Editing a nanobody against a mechanosensitive channel

The target, a small-conductance mechanosensitive channel from Paracoccaceae (possibly just one domain of it): MPNSEIWNQVITNYSVYDTRRAEWTFGVGYGSNLAEAERVIRDTILSDERSKTEPEPFIQVNNLGESSVDFLVRVWVSSADHFQYQADMKRKVKEALDANGIEIPFPARTLYQVGPE

The starting nanobody: QVQLQESGGGLVQAGGSLRLSCAASGRISSNLWMGWFRQAPGKEREFVATVNRSGDNTVYADFVKGRFTLSRDNAKNMVYLQMNSLKPEDTAVYYCGAVKIYRGRIYESLVFYWGQGTQVTVSS

Computed backbone of the complex, before any changes:
């Protein structure tokens, strides 16, 4: 909940330059509180200064996996930050889910290894 | 780690002017707007003004009413608040802050860096 103190100012017309989209899938156990998992993911994203908020981060359940409910997450960052941010955030979100008691199941075995063609 | 340090506060008569400066040490993410906040005794801290990294978008609180001008010098890693036509109600500790804008709003929880504050006292 990022609005513990909201100052009554509405800001429009801000600039975004040279950005790339980071994307991940985060799985949580079927017994997990999905609203809390979404909140933890959103708060973790917002707490990293590199995460852009325009466009707004996309966080949605998009798949029911074999052992997990999967959130698709997309965040824009500067192109210069993209590689490190994608790696850093994978860790940060996993740690935040753990710290809030949200079960992360063991990954299923890899059925297809992604190789850019 | 970014550190912010304000200067330029002091005592001034009503109608007078002051120029506050904020020096940033270290690199501030381009996602963060630099700005000023203030806290009068016994009151909550409130937003004054903020400017994006390029300096082409500046937002002022309504109470400013054209009396304050915020500018940014990226070469020197500095942000300046020119305060004109000062009133006794402008008396406060002024803080420099680096903030992320979310859904068009400024949240105190999304201020990533704060300065130590500089006192501005406007006498009648």
């Amino acid at each position: 909940m990022p609005n513990s103190e909201i100052w009554n100012q509405v800001i429009t017309n801000y600039s975004v330059y040279d950005t790339r989209r980071a994307e991940w899938t985060f799985g949580v156990g079927y017994g997990s509180n999905l609203a809390e998992a979404e909140r933890v993911i959103r708060d973790t994203i917002l707490s990293d200064e590199r995460s852009k908020t325009e466009p707004e981060p996309f966080i949605q359940v998009n798949n029911l996996g074999e052992s997990s409910v999967d959130f698709l997450v997309r965040v824009w960052v500067s192109s210069a930050d993209h590689f490190q941010y994608q790696a850093d955030m994978k860790r940060k979100v996993k740690e935040a889910l753990d710290a809030n008691g949200i079960e992360i199941p063991f990954p299923a075995r890899t059925l297809y290894q992604v190789g850019p063609e | 780690q970014v550190q912010l340090q304000e200067s330029g506060g002091g005592l001034v008569q009503a109608g007078g002017s002051l120029r506050l400066s904020c020096a940033a040490s270290g690199r501030i993410s381009s996602n963060l707007w630099m700005g000023w906040f203030r806290q009068a005794p016994g009151k909550e801290r409130e937003f004054v003004a903020t400017v994006n990294r390029s300096g082409d978008n500046t937002v002022y609180a309504d109470f400013v009413k054209g009396r304050f001008t915020l500018s940014r010098d990226n070469a020197k890693n500095m942000v300046y608040l020119q305060m004109n036509s000062l009133k006794p109600e402008d008396t406060a500790v002024y803080y420099c802050g680096a903030v992320k804008i979310y859904r068009g709003r400024i949240y105190e929880s999304l201020v990533f860096y704060w300065g130590q504050g500089t006192q501005v006292t406007v006498s009648s």

The site runs from a target helix bearing Arg42, Leu46 and Ser47 into a loop that includes Asp48 through Thr53 and Glu56. The nanobody meets it with CDR1 and CDR3, and also touches the target's N-terminal stretch, around Trp7 and Ile11. Numbering is sequential along each chain, not by an antibody scheme.

Nothing here has been made or tested, and every structure and binding effect is a prediction. Each mutant is compared with the parent sequence, meaning the best design so far. Edited residues always belong to the nanobody.

What happens with isoleucine in place of Ser29, serine in place of Arg103 and arginine in place of Phe112? The mutant is predicted to bind far worse, with no reliable pose. In the parent, CDR1's Ser29 hydrogen-bonds to the backbone of target Glu49. In CDR3, Arg103 forms a salt bridge with target Glu56, and Phe112 lies against target Ser47, Asp48 and Glu49. Each edit removes useful-looking chemistry, so none can be singled out.

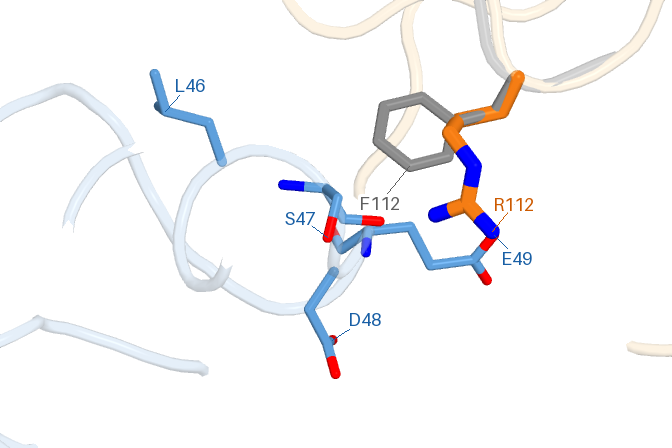
Arginine in place of Phe112 near target Leu46 to Glu49, with the old side chain gray, the new one orange and the target blue. These views use one predicted model apiece and draw its polar contacts as dashes; the description keeps to bonds found in a majority of the models.

How about aspartates in place of Ser30 and Trp33, both in CDR1? Predicted binding is better, and this becomes the parent sequence. Ser30 only grazed target Lys52, while Trp33 rested on target Ile11 and Tyr14. Neither aspartate makes a lasting contact. The pose shifts, and the nanobody loses Leu32's packing on target Glu49 and Tyr102's hydrogen bond to target Glu56. The contacts do not explain the gain.

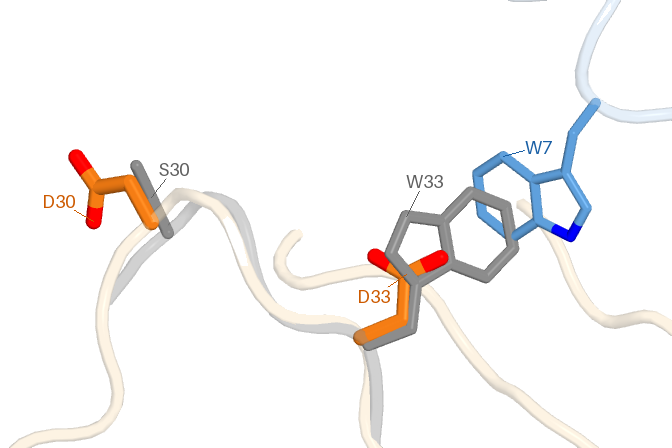
Aspartates in place of Ser30 and Trp33, shown with target Trp7.

Does serine in place of Asn52 matter? Predicted binding is about the same, so the parent stays. The pose moves, but neither small polar side chain at this CDR2 position holds on to the target.

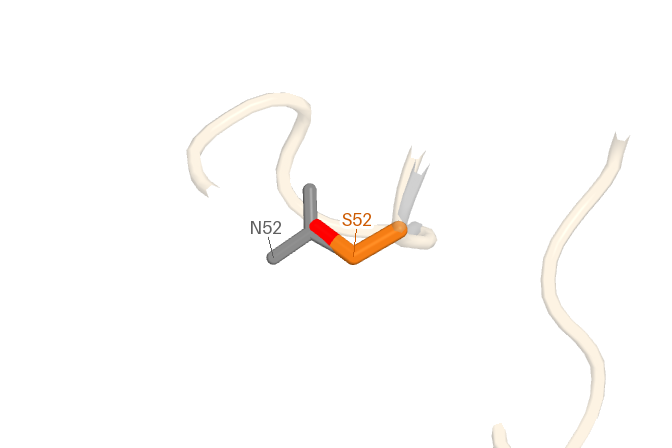
Serine in place of Asn52, with no target residue close enough to draw.

What about phenylalanine in place of Asn52, glutamate in place of Arg103 and alanine in place of Gly104? This mutant is predicted to bind far worse and has no dependable pose. Asn52 had no stable contact, and Gly104 only brushed target Asn8. Reversing the charge at 103 would turn the salt bridge with target Glu56 into a repulsion, though the other edits may contribute.

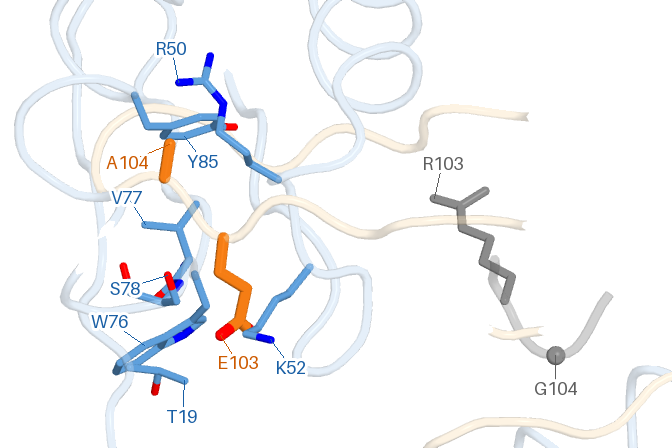
Glutamate in place of Arg103 and alanine in place of Gly104, overlaid on the parent's pose near target residues including Arg50, Lys52 and Trp76.

What does isoleucine in place of Phe112 do? It is predicted to bind worse. The phenylalanine ring spanned target Ser47, Asp48 and Glu49, whereas isoleucine reaches only Ser47. The pose shifts and the nanobody's Tyr102 regains its hydrogen bond to target Glu56, without making up the difference. A broad, flat ring seems to cover this turn better than a branched chain.

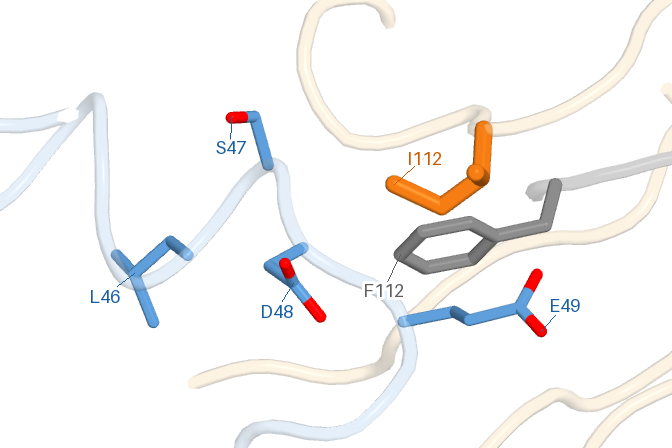
Isoleucine in place of Phe112, beside target Leu46 to Glu49.

And threonine in place of Glu108, in CDR3? The prediction is essentially unchanged, and the edit is not kept. Glu108 had no steady contact in this parent. In a shifted pose, threonine hydrogen-bonds to the backbone of target Glu5 through both its own backbone and its side chain, with no evident benefit.

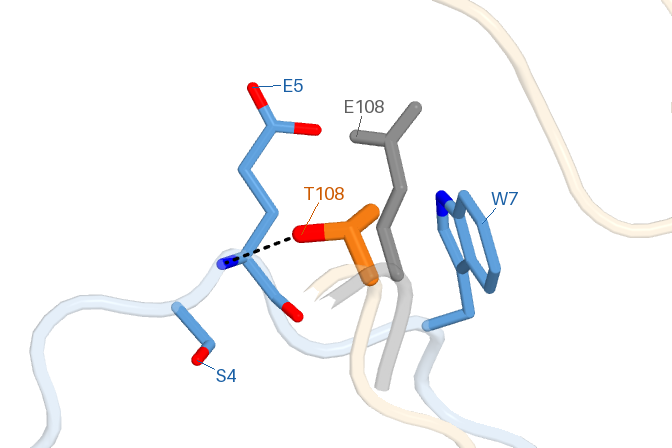
Threonine in place of Glu108, near target Ser4, Glu5 and Trp7.

How does arginine in place of Tyr102 fare? Far worse binding is predicted, and no clear pose emerges. This CDR3 tyrosine lay against target Leu46, Thr53 and Glu56 and hydrogen-bonded to target Arg42. Arginine might pair with Glu56, but it gives up the ring and brings a positive charge toward Arg42, either of which could account for the loss.

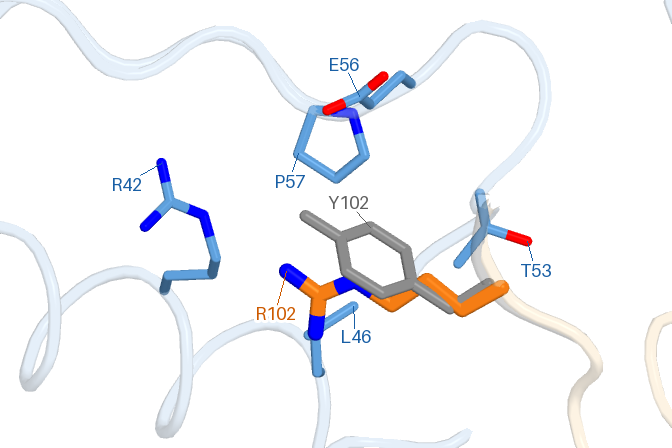
Arginine in place of Tyr102, overlaid among target Arg42, Leu46, Thr53 and Glu56.

What follows from tyrosine in place of Arg105 and lysine in place of Phe112? The pair is predicted to bind far worse, without a trustworthy pose. Arg105, in CDR3, had only glancing contact with target Glu5. Lysine might seem suited to the acidic target Asp48 and Glu49, but it lacks the ring that covered them. That fits the isoleucine result, although the edit at 105 could also be responsible.

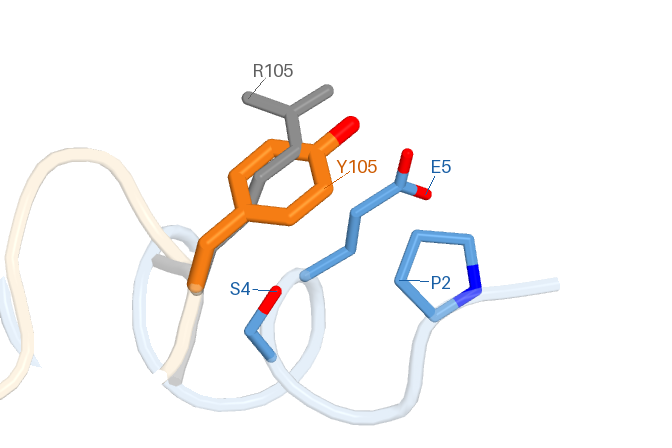
Tyrosine in place of Arg105, overlaid near target Pro2, Ser4 and Glu5.

What if lysine goes in place of Asn52 and serine in place of Arg105? Predicted binding is far worse, and the pose becomes uncertain. Asn52 had no regular partner and Arg105 scarcely reached target Glu5, so lost contacts explain little. The cause may lie in the shape of the nanobody's own loops.

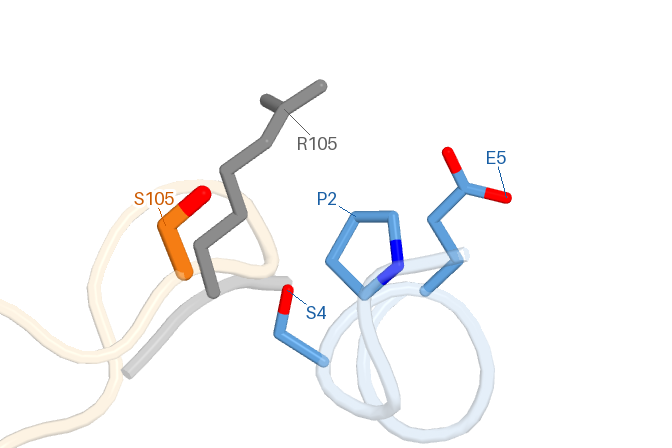
Serine in place of Arg105, overlaid near target Pro2, Ser4 and Glu5.

How about valine in place of Thr50, glycine in place of Asn57 and leucine in place of Lys100? The mutant is predicted to bind far worse, with no settled pose. The first two positions, in CDR2, had little or no target contact. CDR3's Lys100, however, hydrogen-bonded to the backbone of target Leu46, Asp48 and Ser51 and lay along Glu49 and Thr53. Leucine has no amino group to offer those carbonyls, making it the likeliest cause, though it is not tested alone.

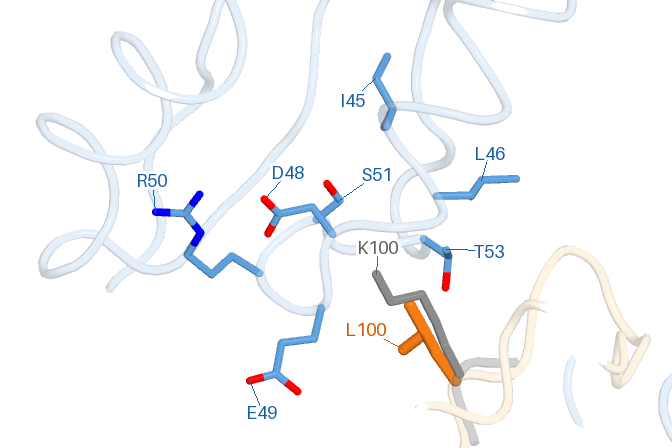
Leucine in place of Lys100, overlaid beside target Leu46, Asp48, Glu49, Ser51 and Thr53.

What comes of glutamate in place of Asp33, histidine in place of Asn52 and alanine in place of Ile106? Together they are predicted to bind better, and all three enter the parent sequence. None of these positions, one in each CDR, holds a steady target contact before or after. The nanobody's Leu32 does regain its packing on target Glu49, which suggests an indirect effect that cannot be assigned to any one edit.

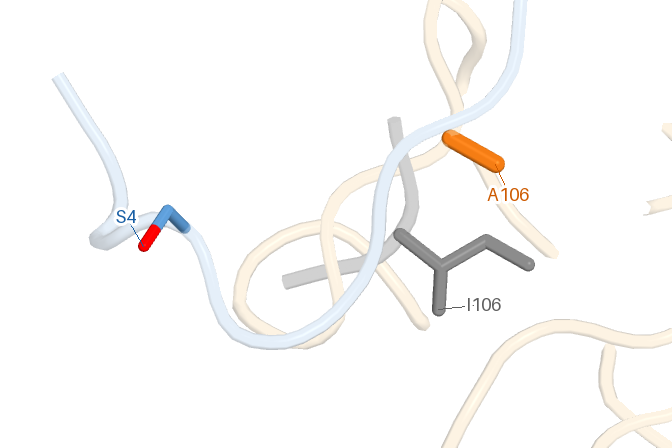
Alanine in place of Ile106, near target Ser4.

What does alanine in place of Gly104 do on its own? It is predicted to bind far worse, leaving no reliable pose. The glycine had no stable contact with the target, but it sits just after the nanobody's Tyr102 and Arg103. Glycine allows backbone angles that other residues resist, so even an added methyl group may distort the loop that presents them.

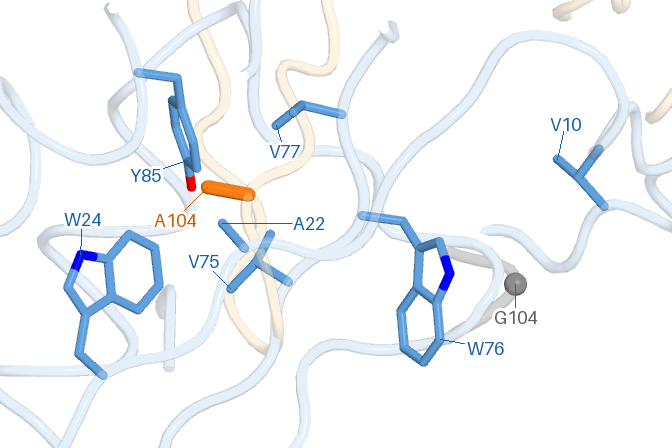
Alanine in place of Gly104, overlaid near target residues including Val10, Trp24 and Trp76.

And leucine in place of Ser54 with phenylalanine in place of Ile101? This pair is predicted to bind worse. Position 54, in CDR2, has no lasting contact either way. Position 101, in CDR3, keeps its backbone hydrogen bond to target Thr53. The pose shifts, perhaps to accommodate the added bulk, but the contacts give no clear reason.

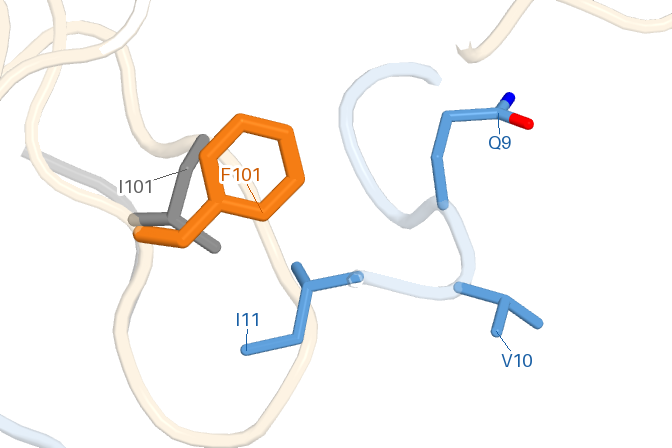
Phenylalanine in place of Ile101, near target Gln9, Val10 and Ile11.

What about glycine in place of Arg53 with alanine in place of Gly104? The prediction is for far worse binding, with no dependable pose. Neither CDR2's Arg53 nor Gly104 engaged the target steadily. Alanine at 104 does as much alone, so this says little about position 53.

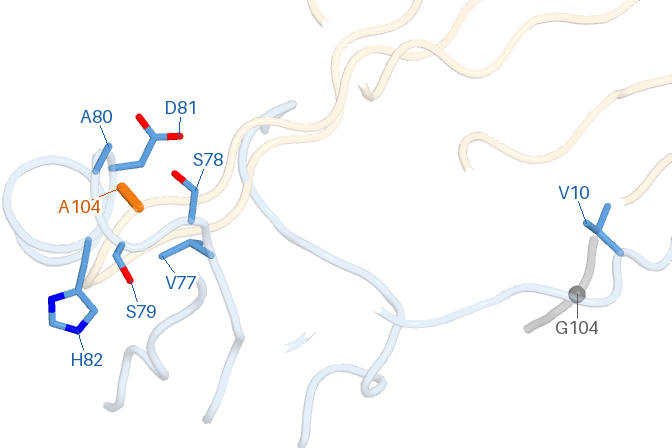
Alanine in place of Gly104, overlaid near target Val10 and Val77 to His82.

How does threonine in place of Glu108 fare in the current parent? It is predicted to bind better and is carried forward. Neither residue has a steady contact here. The pose shifts, and the nanobody's Lys100 loses its hydrogen bond to the backbone of target Leu46, so the contacts leave the gain unexplained. The same edit was neutral earlier, which suggests that its value depends on the surrounding sequence.

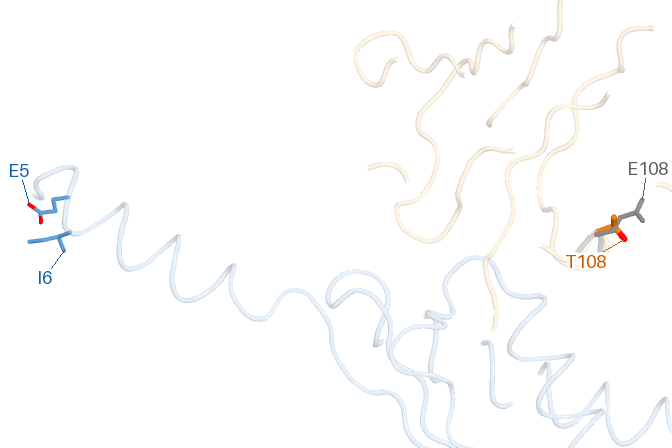
Threonine in place of Glu108, near target Glu5 and Ile6.

What happens with tyrosine in place of Lys100 and phenylalanine in place of Tyr102? The mutant is predicted to bind far worse, and no clear pose is found. Lys100 was bonding to the backbone of target Asp48, Glu49 and Ser51, an arrangement that a bulky, neutral ring is unlikely to copy. Phenylalanine keeps the ring at 102 but drops the hydroxyl that bonded to target Glu56. Either change could be costly.

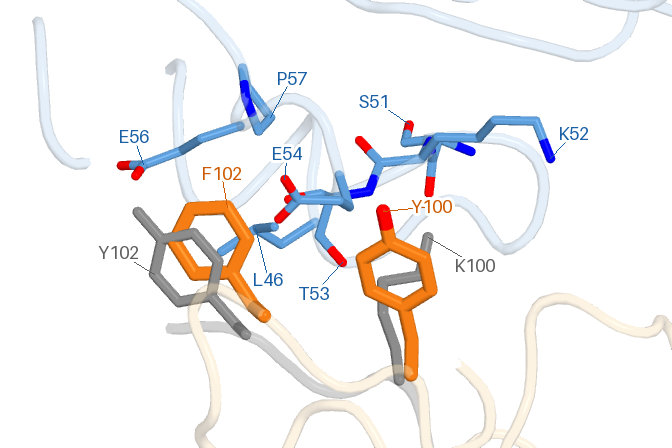
Tyrosine in place of Lys100 and phenylalanine in place of Tyr102, overlaid near target Leu46, Ser51, Thr53 and Glu56.

How about isoleucine in place of Leu32 and aspartate in place of Leu110? Predicted binding is far worse, with the pose in doubt. Leu32 rested on target Glu49, and CDR3's Leu110 on target Leu46. Aspartate would put a charge against that hydrophobic side chain, probably the harsher change, although isoleucine's different branching may also matter.

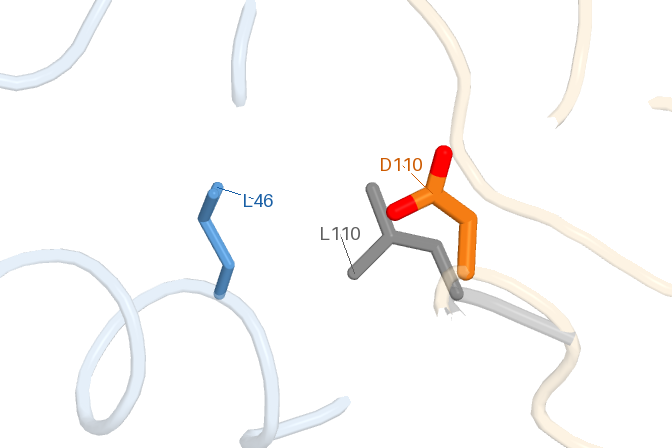
Aspartate in place of Leu110, overlaid beside target Leu46.

What do asparagine in place of Ser29, leucine in place of Asn31 and arginine in place of Leu32 do to CDR1? They are predicted to bind far worse, without a reliable pose. Ser29 and Leu32 both lay against target Glu49, while Asn31 hydrogen-bonded to target Lys52 and to the backbone of Glu49 and Arg50. Leucine's side chain cannot make those bonds, a plausible cause among three simultaneous edits.

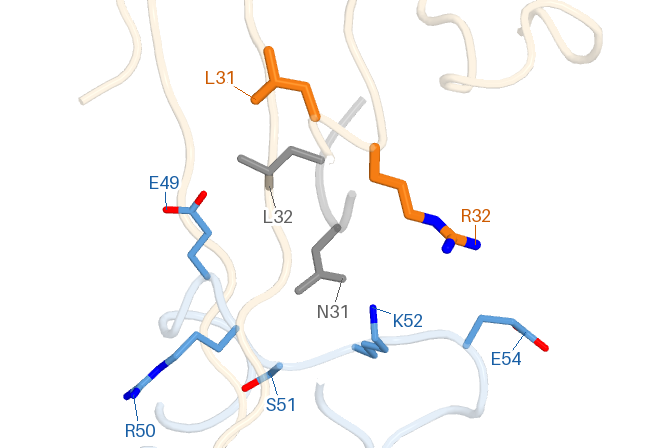
Leucine in place of Asn31 and arginine in place of Leu32, overlaid near target Glu49 to Lys52 and Glu54.

The best design carries Asp30, Glu33, His52, Ala106 and Thr108. It is predicted to bind far better than the start, with a confidently modelled interface.

Its sequence: QVQLQESGGGLVQAGGSLRLSCAASGRISDNLEMGWFRQAPGKEREFVATVHRSGDNTVYADFVKGRFTLSRDNAKNMVYLQMNSLKPEDTAVYYCGAVKIYRGRAYTSLVFYWGQGTQVTVSS

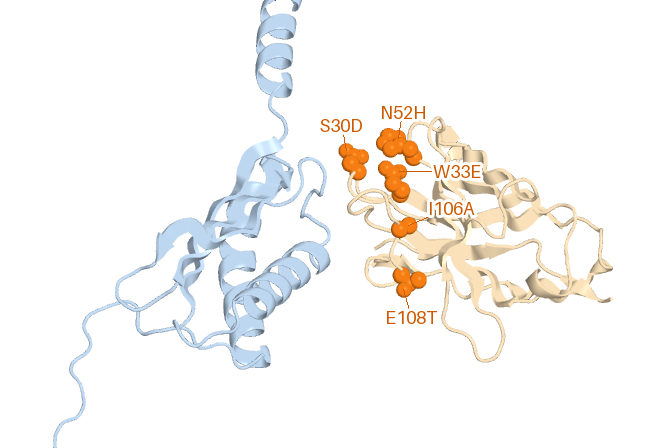
The final complex, with the target pale blue, the nanobody pale orange and the side chains that differ from the start as orange spheres.

The predictions favor a compact grip on the target's helix and the loop after it, with no steady hold on the N-terminal stretch. All the retained edits lie outside the final contacts, so they appear to help indirectly.

In CDR3, the predictions favor lysine at 100 to bond with the target loop's backbone, a free backbone at 101 to bond with Thr53, tyrosine at 102 against Arg42, Leu46, Thr53 and Glu56, and arginine at 103 to pair with Glu56. A hydrophobic side chain at 110 covers target Leu46, an aromatic ring at 112 covers Ser47 to Glu49, and the nanobody's Tyr113 bonds to Glu49. In CDR1, Asn31 supplies hydrogen bonds to the target loop while Ser29 and Leu32 rest on Glu49.

Single edits give the clearest warnings: avoid arginine at 102, isoleucine at 112 and alanine at 104, where glycine seems to matter without gripping the target. Combined edits suggest, less firmly, avoiding charges at 110 and 112 and keeping the hydrogen-bonding side chains at 31, 100 and 103.